Researcher: A lysine near the target's C terminus lies between two acidic and basic side chains of our nanobody. The target is a cytochrome c domain-containing protein from Chitinophaga, possibly just one domain.

Target: MQIMKTLVSVFLMATLLWACSPGLNPENTAKVEEAFAKYEDSPGKTVFRDKCAKCHGYRLPETRLAEKWPKTIDKMAPKAKLTDDQKAAVLAFVTKYAKAS

Starting nanobody: EVQLVESGGGLVQPGGSLRLSCAASGYTSNTYYNGWYRQAPGKGREFVAAILRSGSTDYADSVKGRFTISRDNSKNTVYLQMNSLRAEDTAVYYCAAVRSSSNSKFYWGQGTQVTVSS

Modeller: That is target Lys96, near binder Asp58 and Lys64, numbering sequentially along each chain. All structures and binding effects here are computed and would need experimental confirmation.

Researcher: What about Y32F with L52F? Binder Tyr32, in CDR1, rests against target Lys87, Ala88 and Leu91, and Leu52, in CDR2, against Ala92.

Modeller: Predicted affinity is lower. Phe32 keeps those contacts and Phe52 adds target Ala88, but binder Val98 loses target Leu91. The larger ring at 52 may unsettle nearby packing.

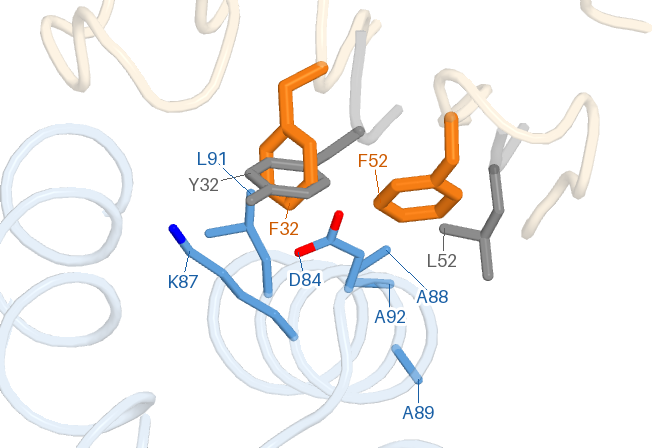
Y32F and L52F near target Ala88, Leu91 and Ala92, with old side chains gray, new ones orange and target residues blue. Here and below, any dashes link polar atoms that lie close in one sampled model; the text goes by what most predictions agree on, which may be fewer bonds.

Researcher: And Y32R with D58R? Besides Tyr32, this replaces CDR2's Asp58, which forms a salt bridge with target Lys96.

Modeller: The pair is predicted to impair binding severely, and no reliable pose emerges. Both arginines would face target lysines, so repulsion is plausible.

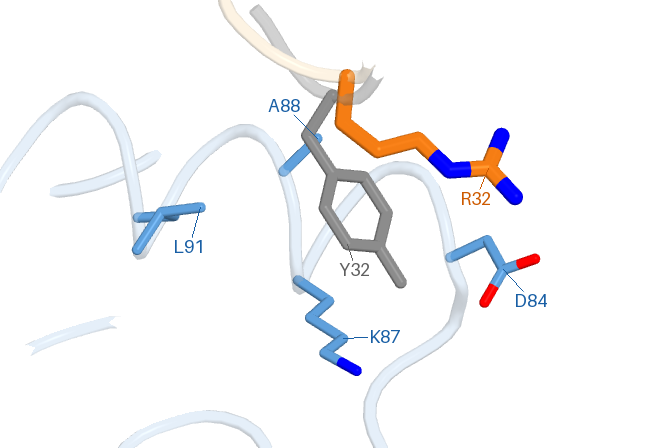
Y32R laid onto the earlier pose, near target Lys87, Ala88 and Leu91.

Researcher: L52F with R53P? Leu52 touches target Ala92, while its neighbor Arg53 grazes target Asp84 and Asp85.

Modeller: This design is predicted to bind far more weakly, with its placement uncertain. Proline may distort CDR2, compounding any crowding from phenylalanine.

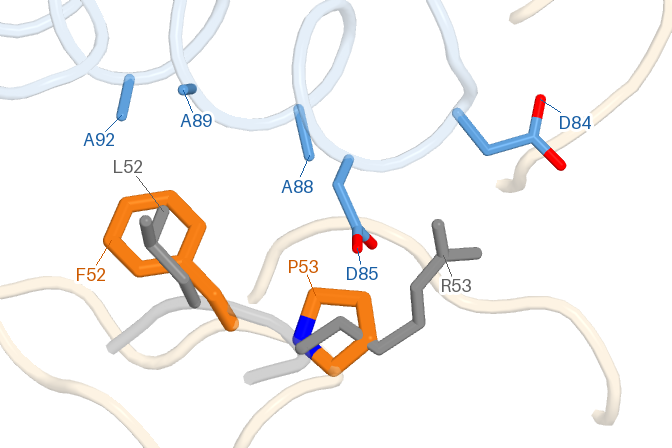
L52F and R53P near target Asp84, Asp85, Ala88 and Ala92.

Researcher: S54N with S102Y? Ser54 in CDR2 has no lasting contact, and Ser102 in CDR3 only brushes target Asp74.

Modeller: They are predicted to improve binding, so this becomes the parent sequence. Binder Leu52 gains target Ala88, but neither new residue adds a contact, leaving the cause unclear.

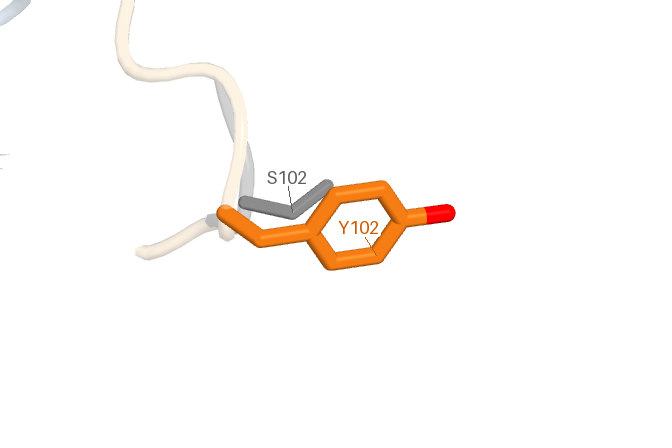
S102Y, with no target residue close enough to draw.

Researcher: G55D in CDR2 with R99G in CDR3? Neither old residue consistently reaches the target.

Modeller: Predicted affinity is higher, and both join the parent sequence. The new residues also stay clear of the target, so contacts don't explain the gain.

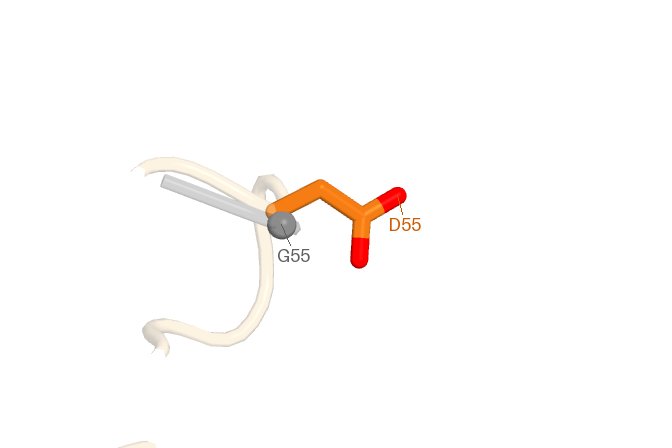
G55D, with no target residue within drawing range.

Researcher: S104G with F106V, both in CDR3? Ser104 touches target Pro70 and hydrogen-bonds to Asp74 through side chain and backbone. Phe106 covers target Ala66, Glu67 and Pro70.

Modeller: These are predicted to be highly damaging. Gly104 loses both bonds and Val106 reaches only Pro70, probably loosening the loop's hold on that helix.

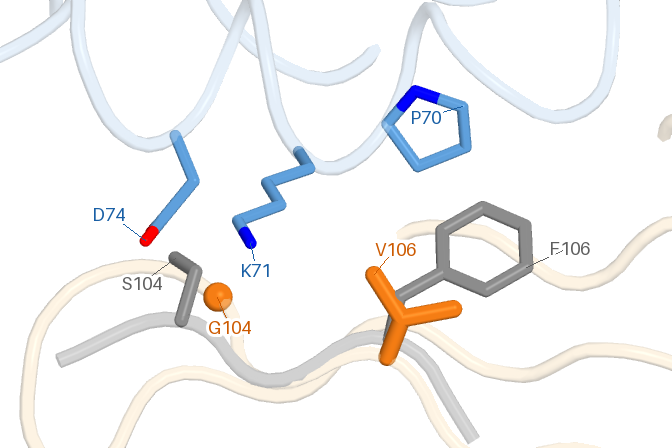
F106V and S104G near target Pro70, Lys71 and Asp74, with the old binder laid onto the new pose.

Researcher: Y32Q with D58W? Tyr32 now lies on target Ala88 and Leu91, and Asp58 pairs with target Lys96.

Modeller: Predicted affinity is much lower. Gln32 hardly meets the helix, and Trp58 shifts to target Ser42, Pro43 and Ala92. That packing apparently cannot replace the lost ring and salt bridge.

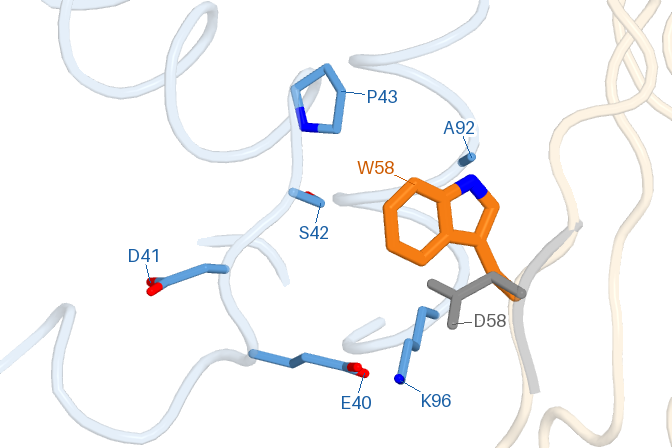
D58W near target Ser42, Pro43, Ala92 and Lys96.

Researcher: S56Y with N103G? Ser56 in CDR2 has no stable contact, and Asn103 in CDR3 skims target Lys71 and Asp74.

Modeller: They are predicted to boost binding greatly, giving a new parent sequence. Tyr56 settles against target Pro43, and binder Arg45 gains a backbone hydrogen bond with target Ser101. Aromatic rings pack well on proline, which may explain the gain.

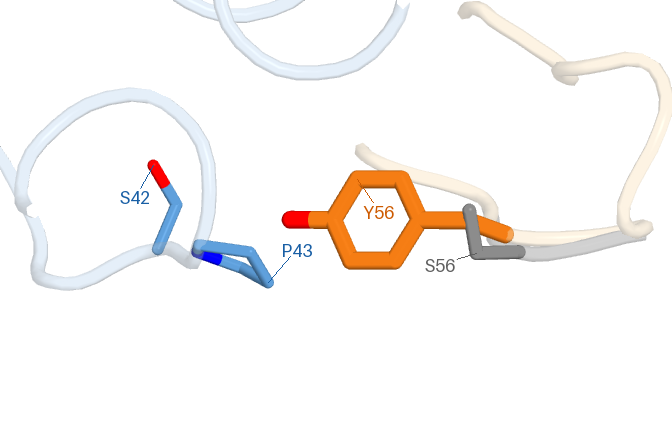
S56Y beside target Ser42 and Pro43.

Researcher: Y32F with Y56F? Tyr32 contacts target Ala88 and Leu91, and Tyr56 target Pro43.

Modeller: Removing both hydroxyls is predicted to diminish binding. Phe56 keeps Pro43, while Phe32 trades Leu91 for target Lys87. The hydroxyls may help seat the rings, though neither shows a hydrogen bond to the target.

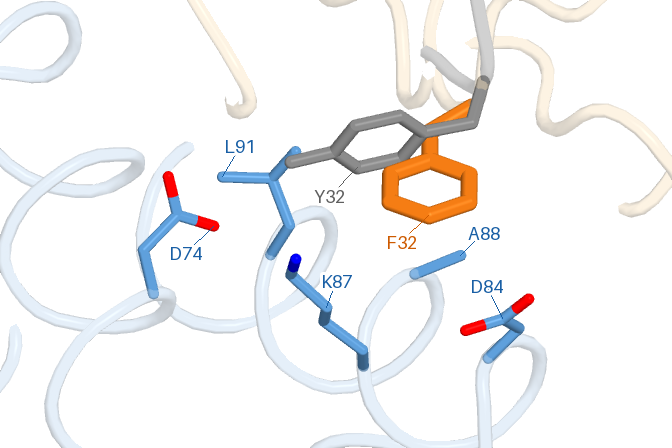
Y32F near target Lys87, Ala88 and Leu91.

Researcher: Y56S with G99R? Tyr56 sits on target Pro43, while Gly99 has no steady partner.

Modeller: These reversions are predicted to impair binding sharply. Neither residue holds a contact. Losing Pro43 is a likely cause, although Arg99 could contribute.

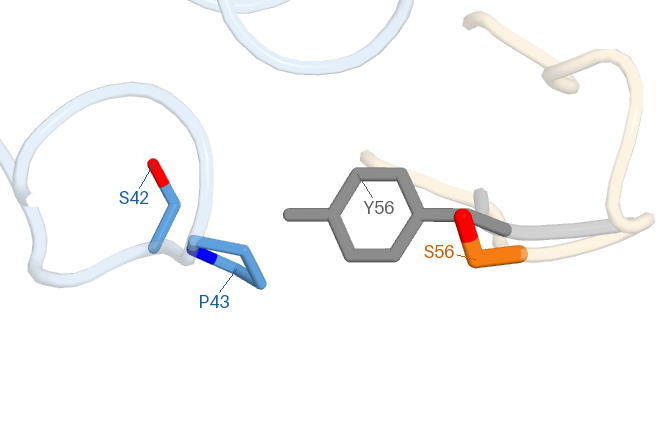
Y56S beside target Ser42 and Pro43.

Researcher: G103N with F106M? Gly103 grazes target Asp74, and Phe106 spans target Ala66, Glu67 and Pro70.

Modeller: The pair is predicted to be tolerated, with binding about unchanged, and the parent sequence stays. Met106 keeps all three contacts, so a long, flexible side chain seems adequate. Asn103 has none, and its return suggests Tyr56 drove the earlier gain.

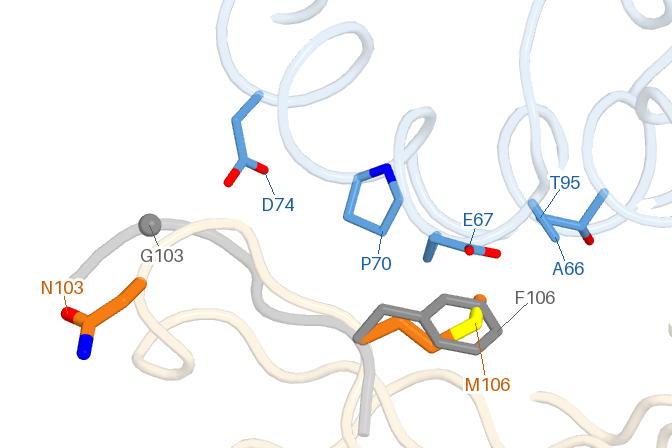
F106M and G103N near target Ala66, Glu67, Pro70 and Asp74.

Researcher: L52V with D58H? Leu52 contacts target Ala88 and Ala92, and Asp58 bridges to target Lys96.

Modeller: The design is predicted to bind more weakly. Val52 keeps both alanines, and His58 touches Ala92 and Lys96 without a salt bridge. A new bridge from binder Arg53 to target Asp85 apparently doesn't compensate.

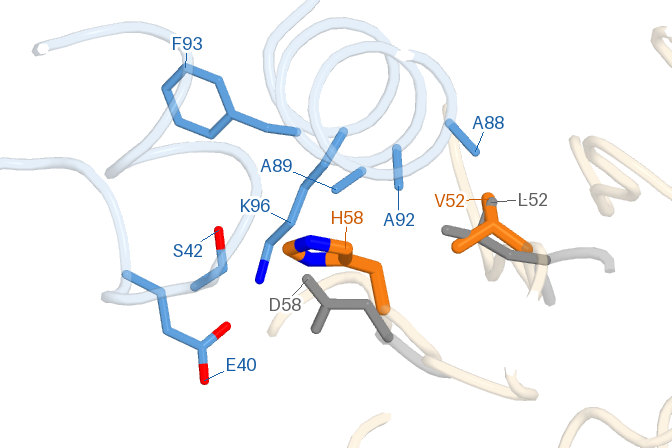
D58H and L52V near target Ala88, Ala92 and Lys96.

Researcher: D58E with F106L? Asp58 both packs against and pairs with target Lys96, and Phe106 covers target Ala66, Glu67 and Pro70.

Modeller: Predicted affinity drops. Glu58 retains the salt bridge but not the packing, and Leu106 misses Pro70. Shape seems to matter alongside charge and hydrophobicity.

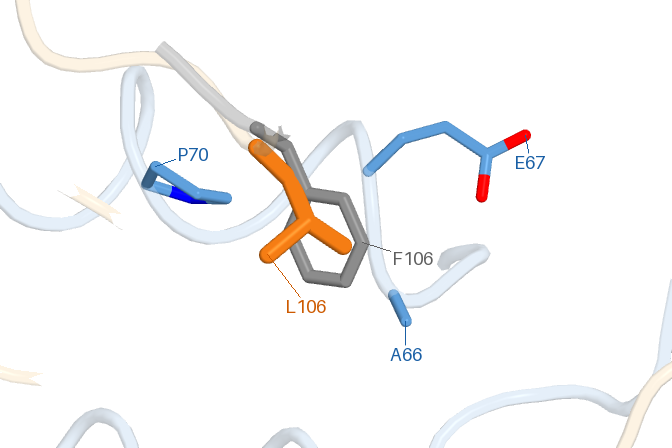
F106L near target Ala66, Glu67 and Pro70.

Researcher: S104G with F106Y? Ser104 bonds to target Asp74, and Phe106 lies over target Ala66, Glu67 and Pro70.

Modeller: Binding is predicted to be far weaker. Tyr106 keeps the packing and bonds to Ala66's backbone, while Gly104's backbone bonds to target Lys71 and Asp74. The missing serine hydroxyl is a suspect, though binder Arg45 and Trp108 also lose contacts.

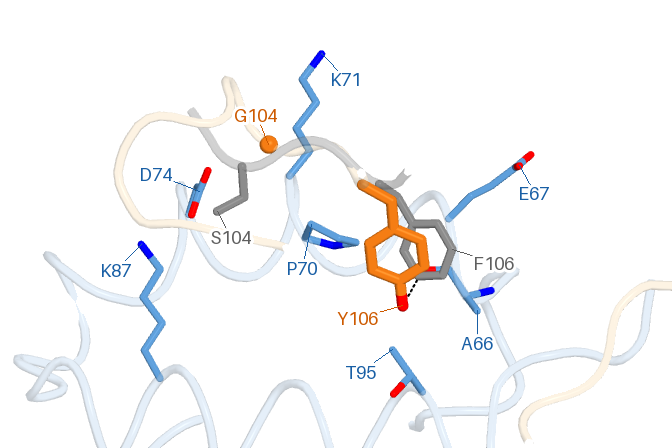
F106Y and S104G near target Ala66, Pro70, Lys71 and Asp74.

Researcher: D58Q with Y59W? Asp58 pairs with target Lys96, and neighboring Tyr59 bonds to it through its backbone.

Modeller: These are predicted to diminish binding. Trp59 keeps that bond, and Gln58 touches Lys96 and bonds to target Ala92's backbone. A neutral amide probably cannot substitute for the charge.

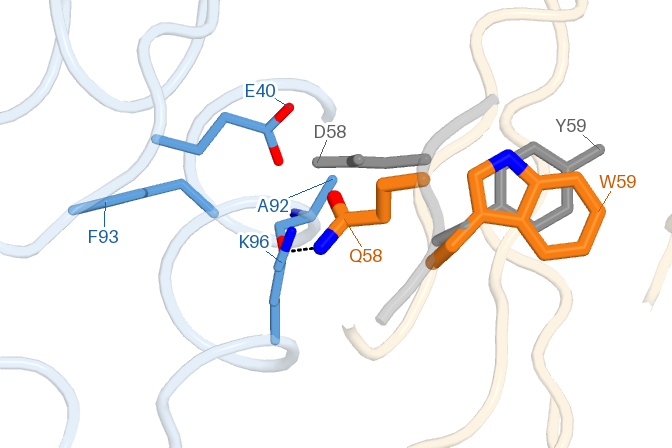
D58Q and Y59W near target Ala92 and Lys96.

Researcher: Y33H with N54K? Tyr33 in CDR1 touches target Leu91 and Ala92 and hydrogen-bonds to Thr95. Asn54 brushes target Asp85.

Modeller: Predicted affinity is lower. His33 preserves those interactions and Lys54 finds no partner. Binder Leu52 loses target Ala88 and Tyr56 loses target Pro43, suggesting that CDR2 shifts.

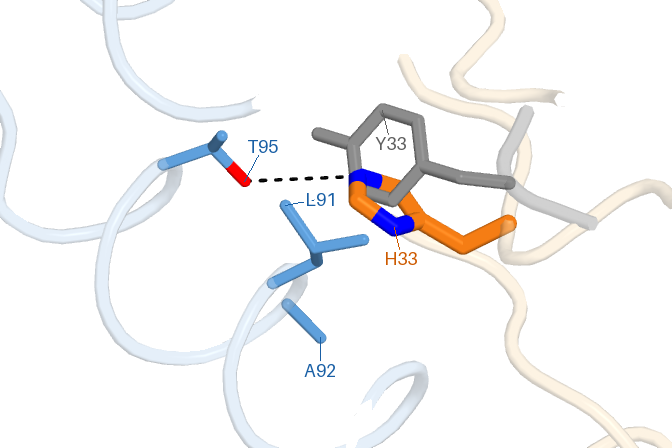
Y33H near target Leu91, Ala92 and Thr95.

Researcher: L52Y with F106L? Leu52 rests on target Ala88 and Ala92, and Phe106 on target Ala66, Glu67 and Pro70.

Modeller: The pair is predicted to be severely damaging, leaving no dependable pose. Tyrosine may be too bulky against the alanines, and Leu106 may again cover too little.

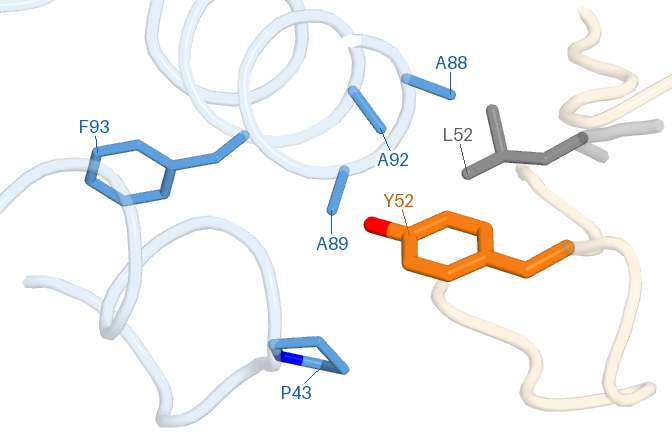
L52Y near target Ala88, Ala89 and Ala92.

Researcher: Which design is best overall?

Modeller: The one carrying S54N, G55D, S56Y, R99G, S102Y and N103G. It has a confidently modelled interface and is predicted to bind far more tightly than the start.

Final nanobody: EVQLVESGGGLVQPGGSLRLSCAASGYTSNTYYNGWYRQAPGKGREFVAAILRNDYTDYADSVKGRFTISRDNSKNTVYLQMNSLRAEDTAVYYCAAVGSSYGSKFYWGQGTQVTVSS

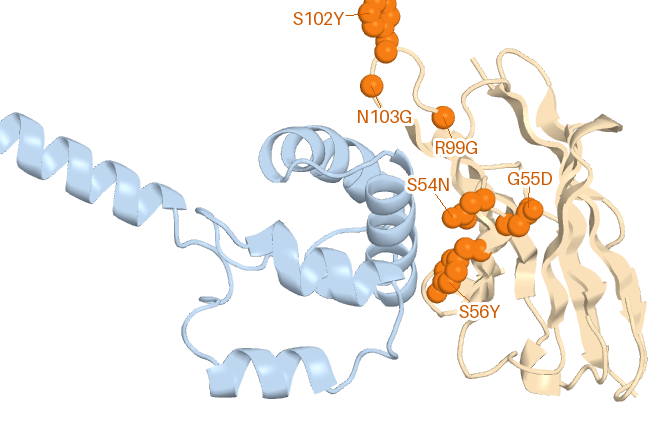
The final complex, with the target pale blue, the binder pale orange and changed side chains as orange spheres.

Researcher: What does this target want from a binder?

Modeller: Mutations came in pairs, so individual preferences are inferences. The predictions favor binder Tyr32, Tyr33 and a modest aliphatic residue like Leu52 along the target helix bearing Ala88, Leu91, Ala92 and Thr95. They favor Asp58 against target Lys96 and Tyr56 on target Pro43. In CDR3, they favor Ser104's hydroxyl for target Asp74, and phenylalanine or perhaps methionine at 106 to span target Ala66, Glu67 and Pro70. They disfavor aromatics at binder position 52, losing the ring at 32 or 56, neutral or positive residues at 58, glycine at 104, and valine or leucine at 106.